The target was the molybdenum cofactor biosynthesis protein MoaE from a Candidatus Bathyarchaeota archaeon.

Target sequence: MKVKISDKLDDLNSLLNEIKETSTDIGAIIIFVGSVRGLGRDGERVLRLEYEAYEGVVEKTLEKIISDLKDKYGIIDAIVEHKIGPAHVGEDTVYALVASRHREEGFKSLIELIERLKHEVPIWKREVTEKGSYWIKST

Starting binder sequence: DDIEISASIEDNQLNIDAEVEEDNFRFVFLMIFNADDDDDGDTEMELDDLELRLTQKNGRYRVELRFGDDEDEVSARKKSSQ

This is the structural model for those sequences.
Amino acid sequence: MKVKISDKLDDLNSLLNEIKETSTDIGAIIIFVGSVRGLGRDGERVLRLEYEAYEGVVEKTLEKIISDLKDKYGIIDAIVEHKIGPAHVGEDTVYALVASRHREEGFKSLIELIERLKHEVPIWKREVTEKGSYWIKST
Amino acid sequence: DDIEISASIEDNQLNIDAEVEEDNFRFVFLMIFNADDDDDGDTEMELDDLELRLTQKNGRYRVELRFGDDEDEVSARKKSSQ
Repeated sequence: MKVKISDKLDDLNSLLNEIKETSTDIGAIIIFVGSVRGLGRDGERVLRLEYEAYEGVVEKTLEKIISDLKDKYGIIDAIVEHKIGPAHVGEDTVYALVASRHREEGFKSLIELIERLKHEVPIWKREVTEKGSYWIKST
Repeated sequence: DDIEISASIEDNQLNIDAEVEEDNFRFVFLMIFNADDDDDGDTEMELDDLELRLTQKNGRYRVELRFGDDEDEVSARKKSSQ
């Protein structure tokens, strides 16, 4: 498994190649990408998102989540990377990769991973617009 | 109107790209499956208002994506070899 909380994500194609090399039994890879979306039609412009995390705690929590998914669903491996600090419009902020023998357990594992990341992992974001900023629970 | 899905089969791999936009955030699911297995069936996943269903039958793949009231679907078929 790999968990990285950093100001910069690794290249997604590099992560895909890394997880592919863990086993010849892989029949499914499911990837979730989250990114910052541009302005809505009403003229309010999102300039960037700013992420904060309790480093160390986040990594241990994610490692525990991945271990639970391996035990529960029998997935082969998982990689999770989350950006901290500023993320501008168009930037990716999270990569989650699951490799499994079959697609069914891959789907179930990725969905649970995203749900637990959203609800159990202490990552917070602040939306910065031209008029100000406010904190939003991470999704 | 906030969803988009595509699927293709290349080099015996089924590639699915499911894109969802909500508020100030964009989610993309990229799915890469081995296309030469013999296991027909349905696979479903549900995350909040998002529902995805993958159906495989006789080398034909159908992906249905629903987000709230919006829905989209695509199909891909494994090309026969001689």

All structures here were predicted, and every verdict on binding came from scoring their interfaces rather than from measurement.

## Variant 1: D23→E

Binder D23 sat in a loop and hydrogen-bonded through its backbone to target R37. Replacing it with glutamate gave a far poorer predicted binder, and the starting design stayed the baseline. The variant could not be placed reliably on the target. Since the charge was unchanged, the loop may have been sensitive to side-chain length or backbone preference.

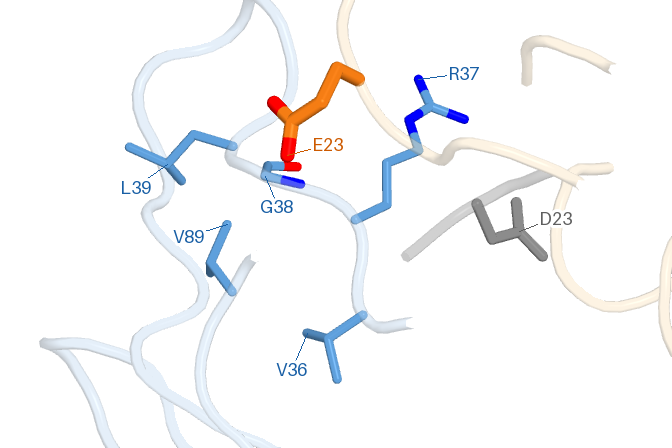
D23→E overlaid on the earlier pose near target V36, R37 and L39, with the old side chain gray, the new one orange and target residues blue. In every panel, a dashed line is a polar contact in that particular model; the discussion ignores those that don't recur across predictions.

## Variant 2: L30→A

L30, in the binder's third strand, paired backbone to backbone with target I31. The alanine variant was far inferior by the score, with no dependable pose. Alanine can make the same backbone bonds, but its weaker preference for strands and smaller hydrophobic surface probably undermined the pairing.

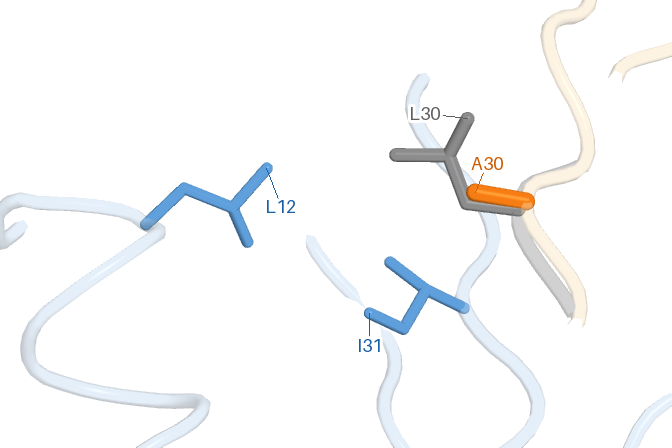
L30→A with target L12 and I31.

## Variant 3: D23→G

This replacement removed the side chain from the loop residue whose backbone bonded to target R37. The result was a better predicted binder and became the baseline. G23 kept that bond, so the acidic group was not needed for it. Glycine can adopt backbone angles that strain both aspartate and glutamate, which may have let the loop settle more comfortably.

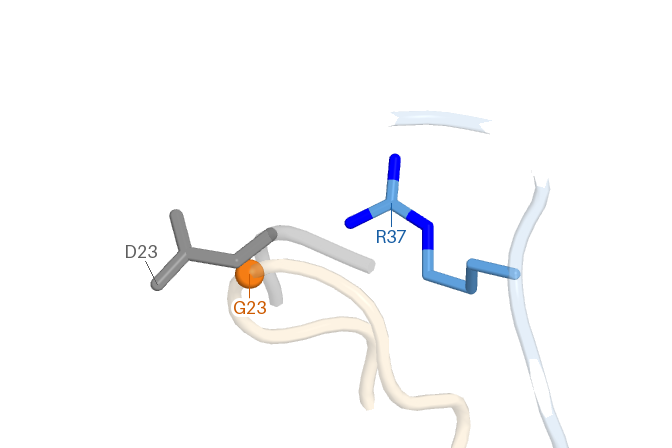
D23→G with target R37.

## Variant 4: L30→I

Binder L30, the backbone partner of target I31, was changed to its isomer. By the score this variant was superior, and it was carried forward. The new isoleucine kept the backbone pairing and added side-chain contact with target I31. Being β-branched, it favors strands, and it plausibly supplied the hydrophobic bulk that alanine had lacked.

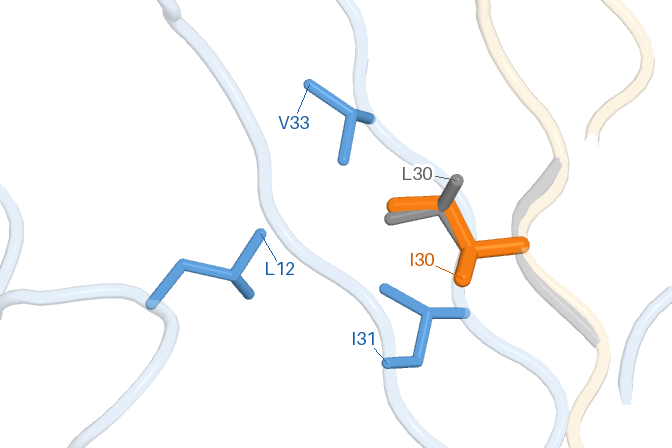
L30→I with target L12, I31 and V33.

## Variant 5: G23→R, E46→D, Q56→K

In the baseline, binder G23 made the backbone bond to target R37, E46 in the fourth strand grazed target I111, and Q56 in the fifth hydrogen-bonded to target R103. Together the replacements produced a much poorer predicted binder, for which no convincing complex emerged. Two of them put positive charges near target arginines, and one took away the loop glycine. Any of these could have mattered.

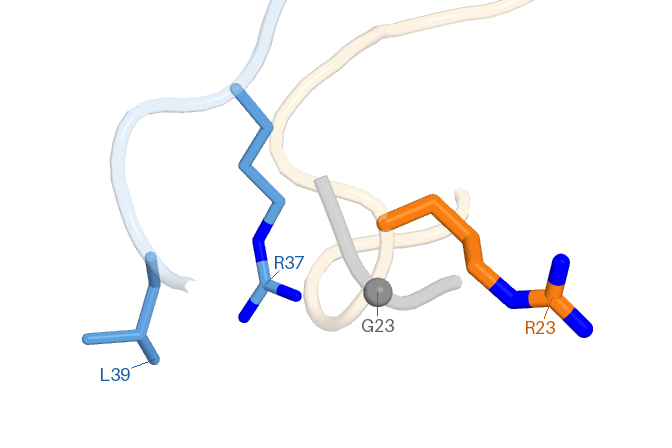
G23→R overlaid on the earlier pose, with target R37 and L39.

## Variant 6: N34→L, L47→N, L52→T

Binder N34 paired with and lay against target G27. Binder L47 rested on target helix residues I111, I114 and E115, and L52 on target F107. This combination scored as far inferior to the baseline, and its position on the target was uncertain. Trading two leucines for smaller polar residues probably stripped cover from a hydrophobic helix face, although N34→L could also have contributed.

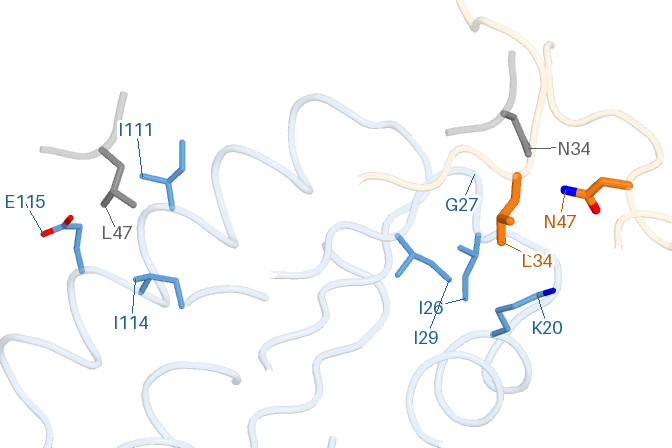
N34→L and L47→N with target G27, I29, I111, I114 and E115.

## Variant 7: G23→M, N24→M, L54→Q

Binder G23 and N24 both made backbone bonds to target R37, N24 also hydrogen-bonded to target E127, and L54 leaned on target R103. A far poorer predicted binder resulted, without a trustworthy pose. Two methionines may have reshaped the loop, and a methionine side chain cannot donate a hydrogen bond to glutamate. Their effect could not be separated from that of L54→Q.

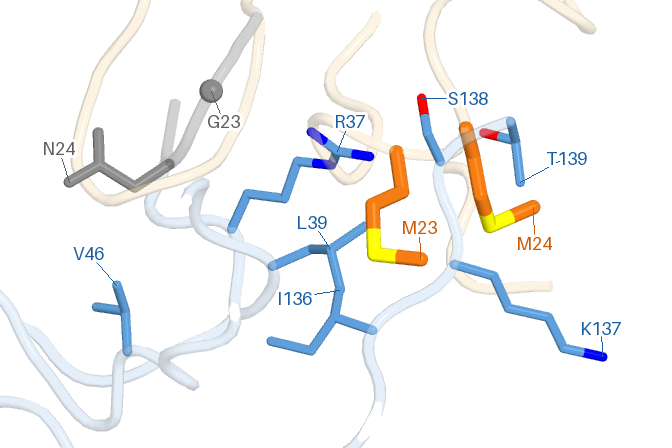
G23→M and N24→M overlaid on the earlier pose, with target R37, L39, V46 and I136.

## Variant 8: Q56→R

Here the binder glutamine that hydrogen-bonded to target R103 was replaced on its own. The score put the variant far below the baseline. R56 only brushed R103, which bonded instead to binder T43 and the backbone of G41. Binder N34 also lost its packing against target G27, and T43 its contact with target E104. Glutamine can accept a hydrogen bond from arginine, whereas a second arginine repels it. That likely explained the loss and may have applied to the earlier lysine too.

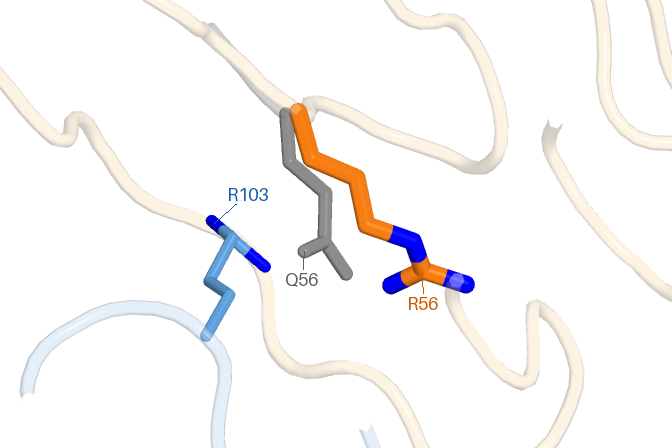
Q56→R with target R103.

## Variant 9: D39→K

D39 lay in a binder loop, in only faint contact with target R103. Reversing its charge made a poorer predicted binder, so the baseline stood. The backbone of K39 formed a hydrogen bond to R103, as did binder T43, so the new contacts did not explain the decline. A less favorable charge near the arginine was one possibility.

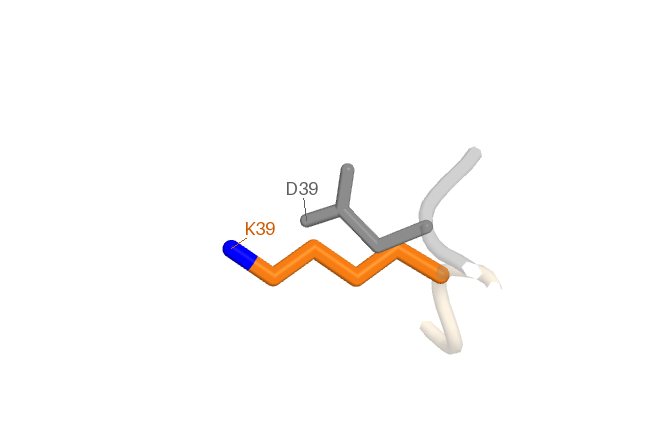
D39→K, with no target residue near enough to be drawn.

## Variant 10: D1→E, I30→V, I32→T

Binder D1 had no consistent contact with the target. Binder I30 paired with and packed against target I31, while binder I32 paired with target I29 and touched target L16. The variant proved far inferior by the score, and no reliable binding mode was found. Valine and threonine both suit strands, so lost hydrophobic bulk seemed the likelier cause, though no single replacement could be blamed.

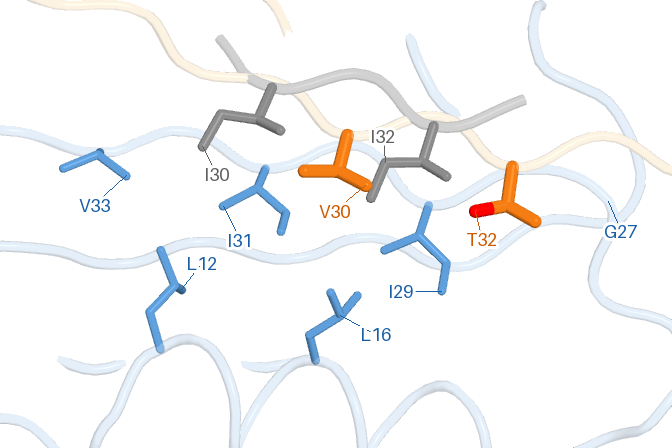
I30→V and I32→T with target L12, L16, I29 and I31.

## Variant 11: E21→D, F25→Q, E46→M

E21, in the binder's second strand, lay against target R37 and formed a salt bridge with it. Binder F25 skimmed target S35, R37, Y51 and K125, and E46 grazed target I111. This set yielded a better predicted binder and became the new baseline.

D21 preserved both interactions with R37, M46 still hardly reached I111, and Q25 gained a hydrogen bond to K125. Binder N24 came to rest on target L49, while R26 lost one backbone bond to target S35. An amide plausibly suited this polar patch better than a loosely seated ring, but the gain belonged to the three replacements jointly.

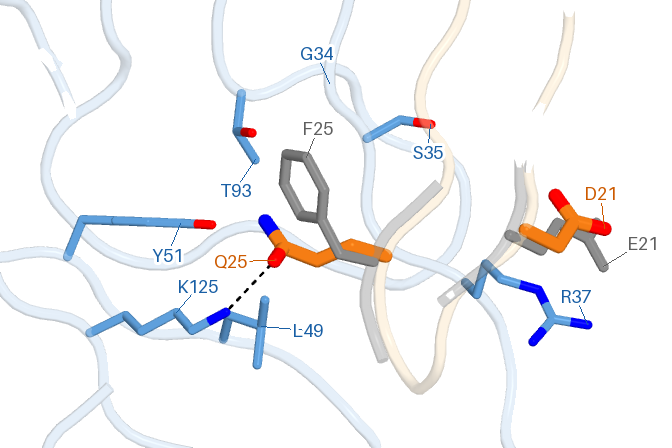
F25→Q and E21→D with target S35, R37, L49, Y51 and K125.

## Variant 12: D37→S, D39→K, T43→N

Binder loop residue D37 made a backbone hydrogen bond to target H102, and D39 lightly touched target R103. T43, in the fourth strand, sat against target E104 and F107. The variant was superior by the score, and all three replacements were kept.

S37 retained the H102 bond and added contact with target G27, while K39 remained marginal. N43 kept the F107 contact, gave up E104, and both packed against and hydrogen-bonded to R103. Since D39→K alone had been unfavorable, the benefit probably came from the compact serine, the hydrogen-bond-accepting asparagine, or both.

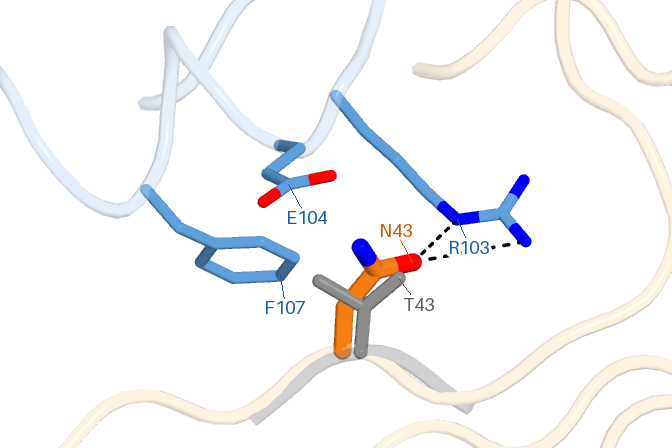
T43→N with target R103, E104 and F107.

## Variant 13: S37→T

Binder S37 nestled against target G27 and made the backbone bond to target H102. With threonine in its place, the design was a far poorer predicted binder. The pose shifted, T37 kept no lasting target contact, and binder L52 came away from target F107. Both serine and aspartate had held the H102 bond, which suggested that threonine's β-branch did not fit the loop's shape or the space available.

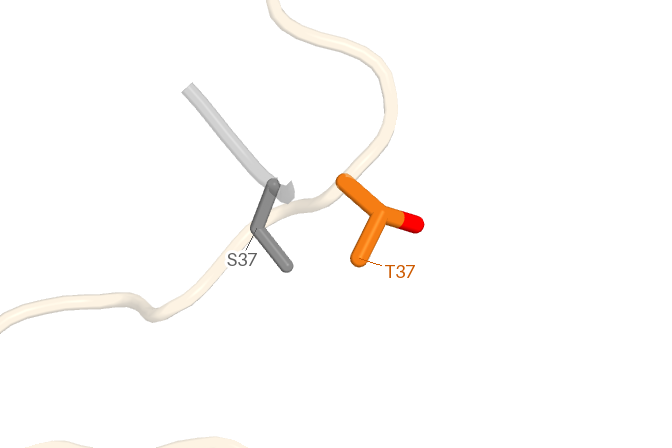
S37→T with the old binder overlaid on the new pose and no target residue near enough to be drawn.

## Variant 14: M31→V

M31, midway along the binder's third strand, packed against target I30 and F107. The valine variant ranked as far inferior. V31 still touched both residues, but binder F33 lost its contacts with the same pair, and N34 no longer packed on target G27. Binder N24 gained contact with target E127. The long, flexible methionine probably filled this hydrophobic pocket in a way that also kept F33 seated.

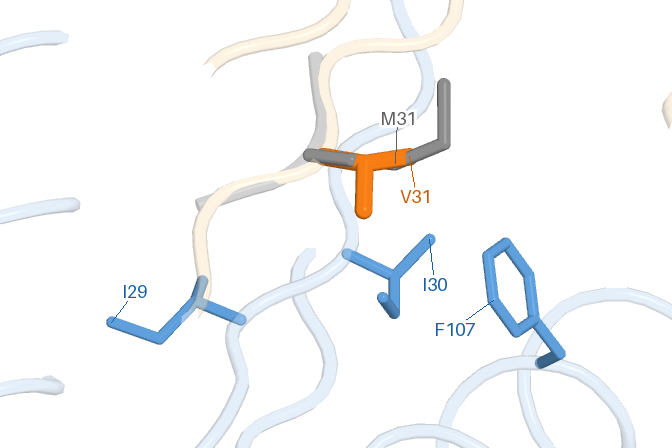
M31→V with target I29, I30 and F107.

## Variant 15: Q25→E, N34→D, L50→I

In the current baseline, binder Q25 hydrogen-bonded to target Y51 and K125, N34 paired with and lay against target G27, and L50 had no regular target contact. Predicted binding was essentially unchanged, and the baseline was retained.

E25 formed a salt bridge with K125 but lacked the Y51 bond. D34, close to asparagine in shape, kept both G27 interactions, and I50 stayed out of contact. Binder N24 gained a backbone bond with target L39, while F29 lost touch with target I114. These changes may have offset one another.

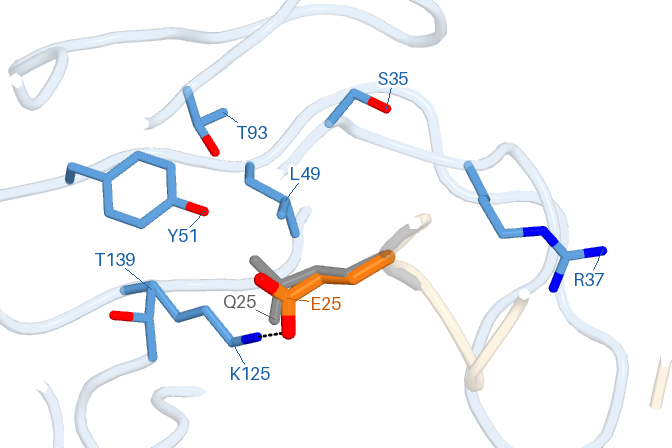
Q25→E with target S35, R37, Y51 and K125.

## Variant 16: Q25→E

This variant changed only the binder glutamine bonded to target Y51 and K125. It came out about level by the score and was not adopted. Again a salt bridge to K125 took the place of the two hydrogen bonds, and binder N24 gained packing against target E127. The trade appeared to be even, perhaps because burying a charge carries its own cost.

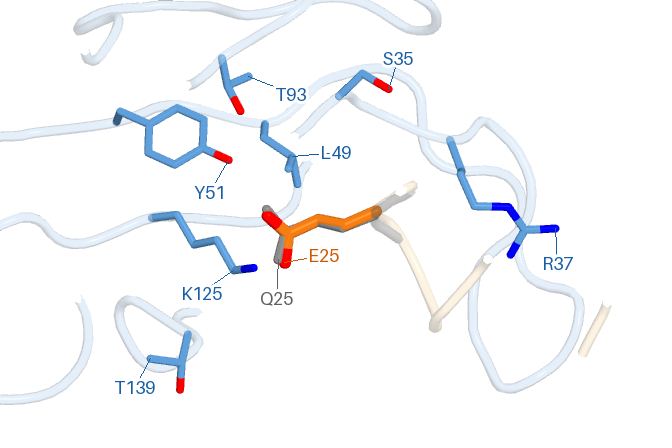
Q25→E as a single replacement, with target R37, L49, Y51 and K125.

## The best design and what the target favored

Variant 12 was the best overall, a far better predicted binder than the start, with a confidently modelled interface. It carried E21→D, D23→G, F25→Q, L30→I, D37→S, D39→K, T43→N and E46→M.

Final binder sequence: DDIEISASIEDNQLNIDAEVDEGNQRFVFIMIFNADSDKDGDNEMMLDDLELRLTQKNGRYRVELRFGDDEDEVSARKKSSQ

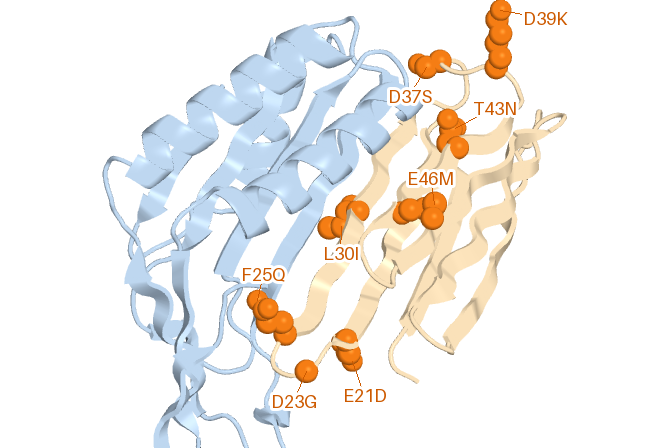
The whole final complex, with the target pale blue, the binder pale orange and side chains that differ from the start as orange spheres.

The predictions favored a binder strand, residues 26 to 34, paired backbone to backbone with target S35, V33, I31, I29 and G27. Large hydrophobic side chains lined it. Isoleucine did best of the residues tried at binder position 30, and methionine beat valine at 31. Binder F27, F29, I32 and F33 added packing, while M45, L47 and L52 covered the target helix from F107 to I114.

Around this core, the predictions favored polar partners for the target's charges. Near target R37, that meant an acid at binder position 21 and glycine at 23, with N24 reaching target E127. Glutamine or glutamate at 25 served target K125 about equally. Target R103 was met by the amides of binder N43 and Q56 and by a salt bridge from D38, with the small S37 bonded to target H102.

The changes to avoid, going by the predictions, were smaller or polar residues in the hydrophobic core, long side chains at binder position 23, threonine at 37, and positive charge facing target R103, above all at binder position 56.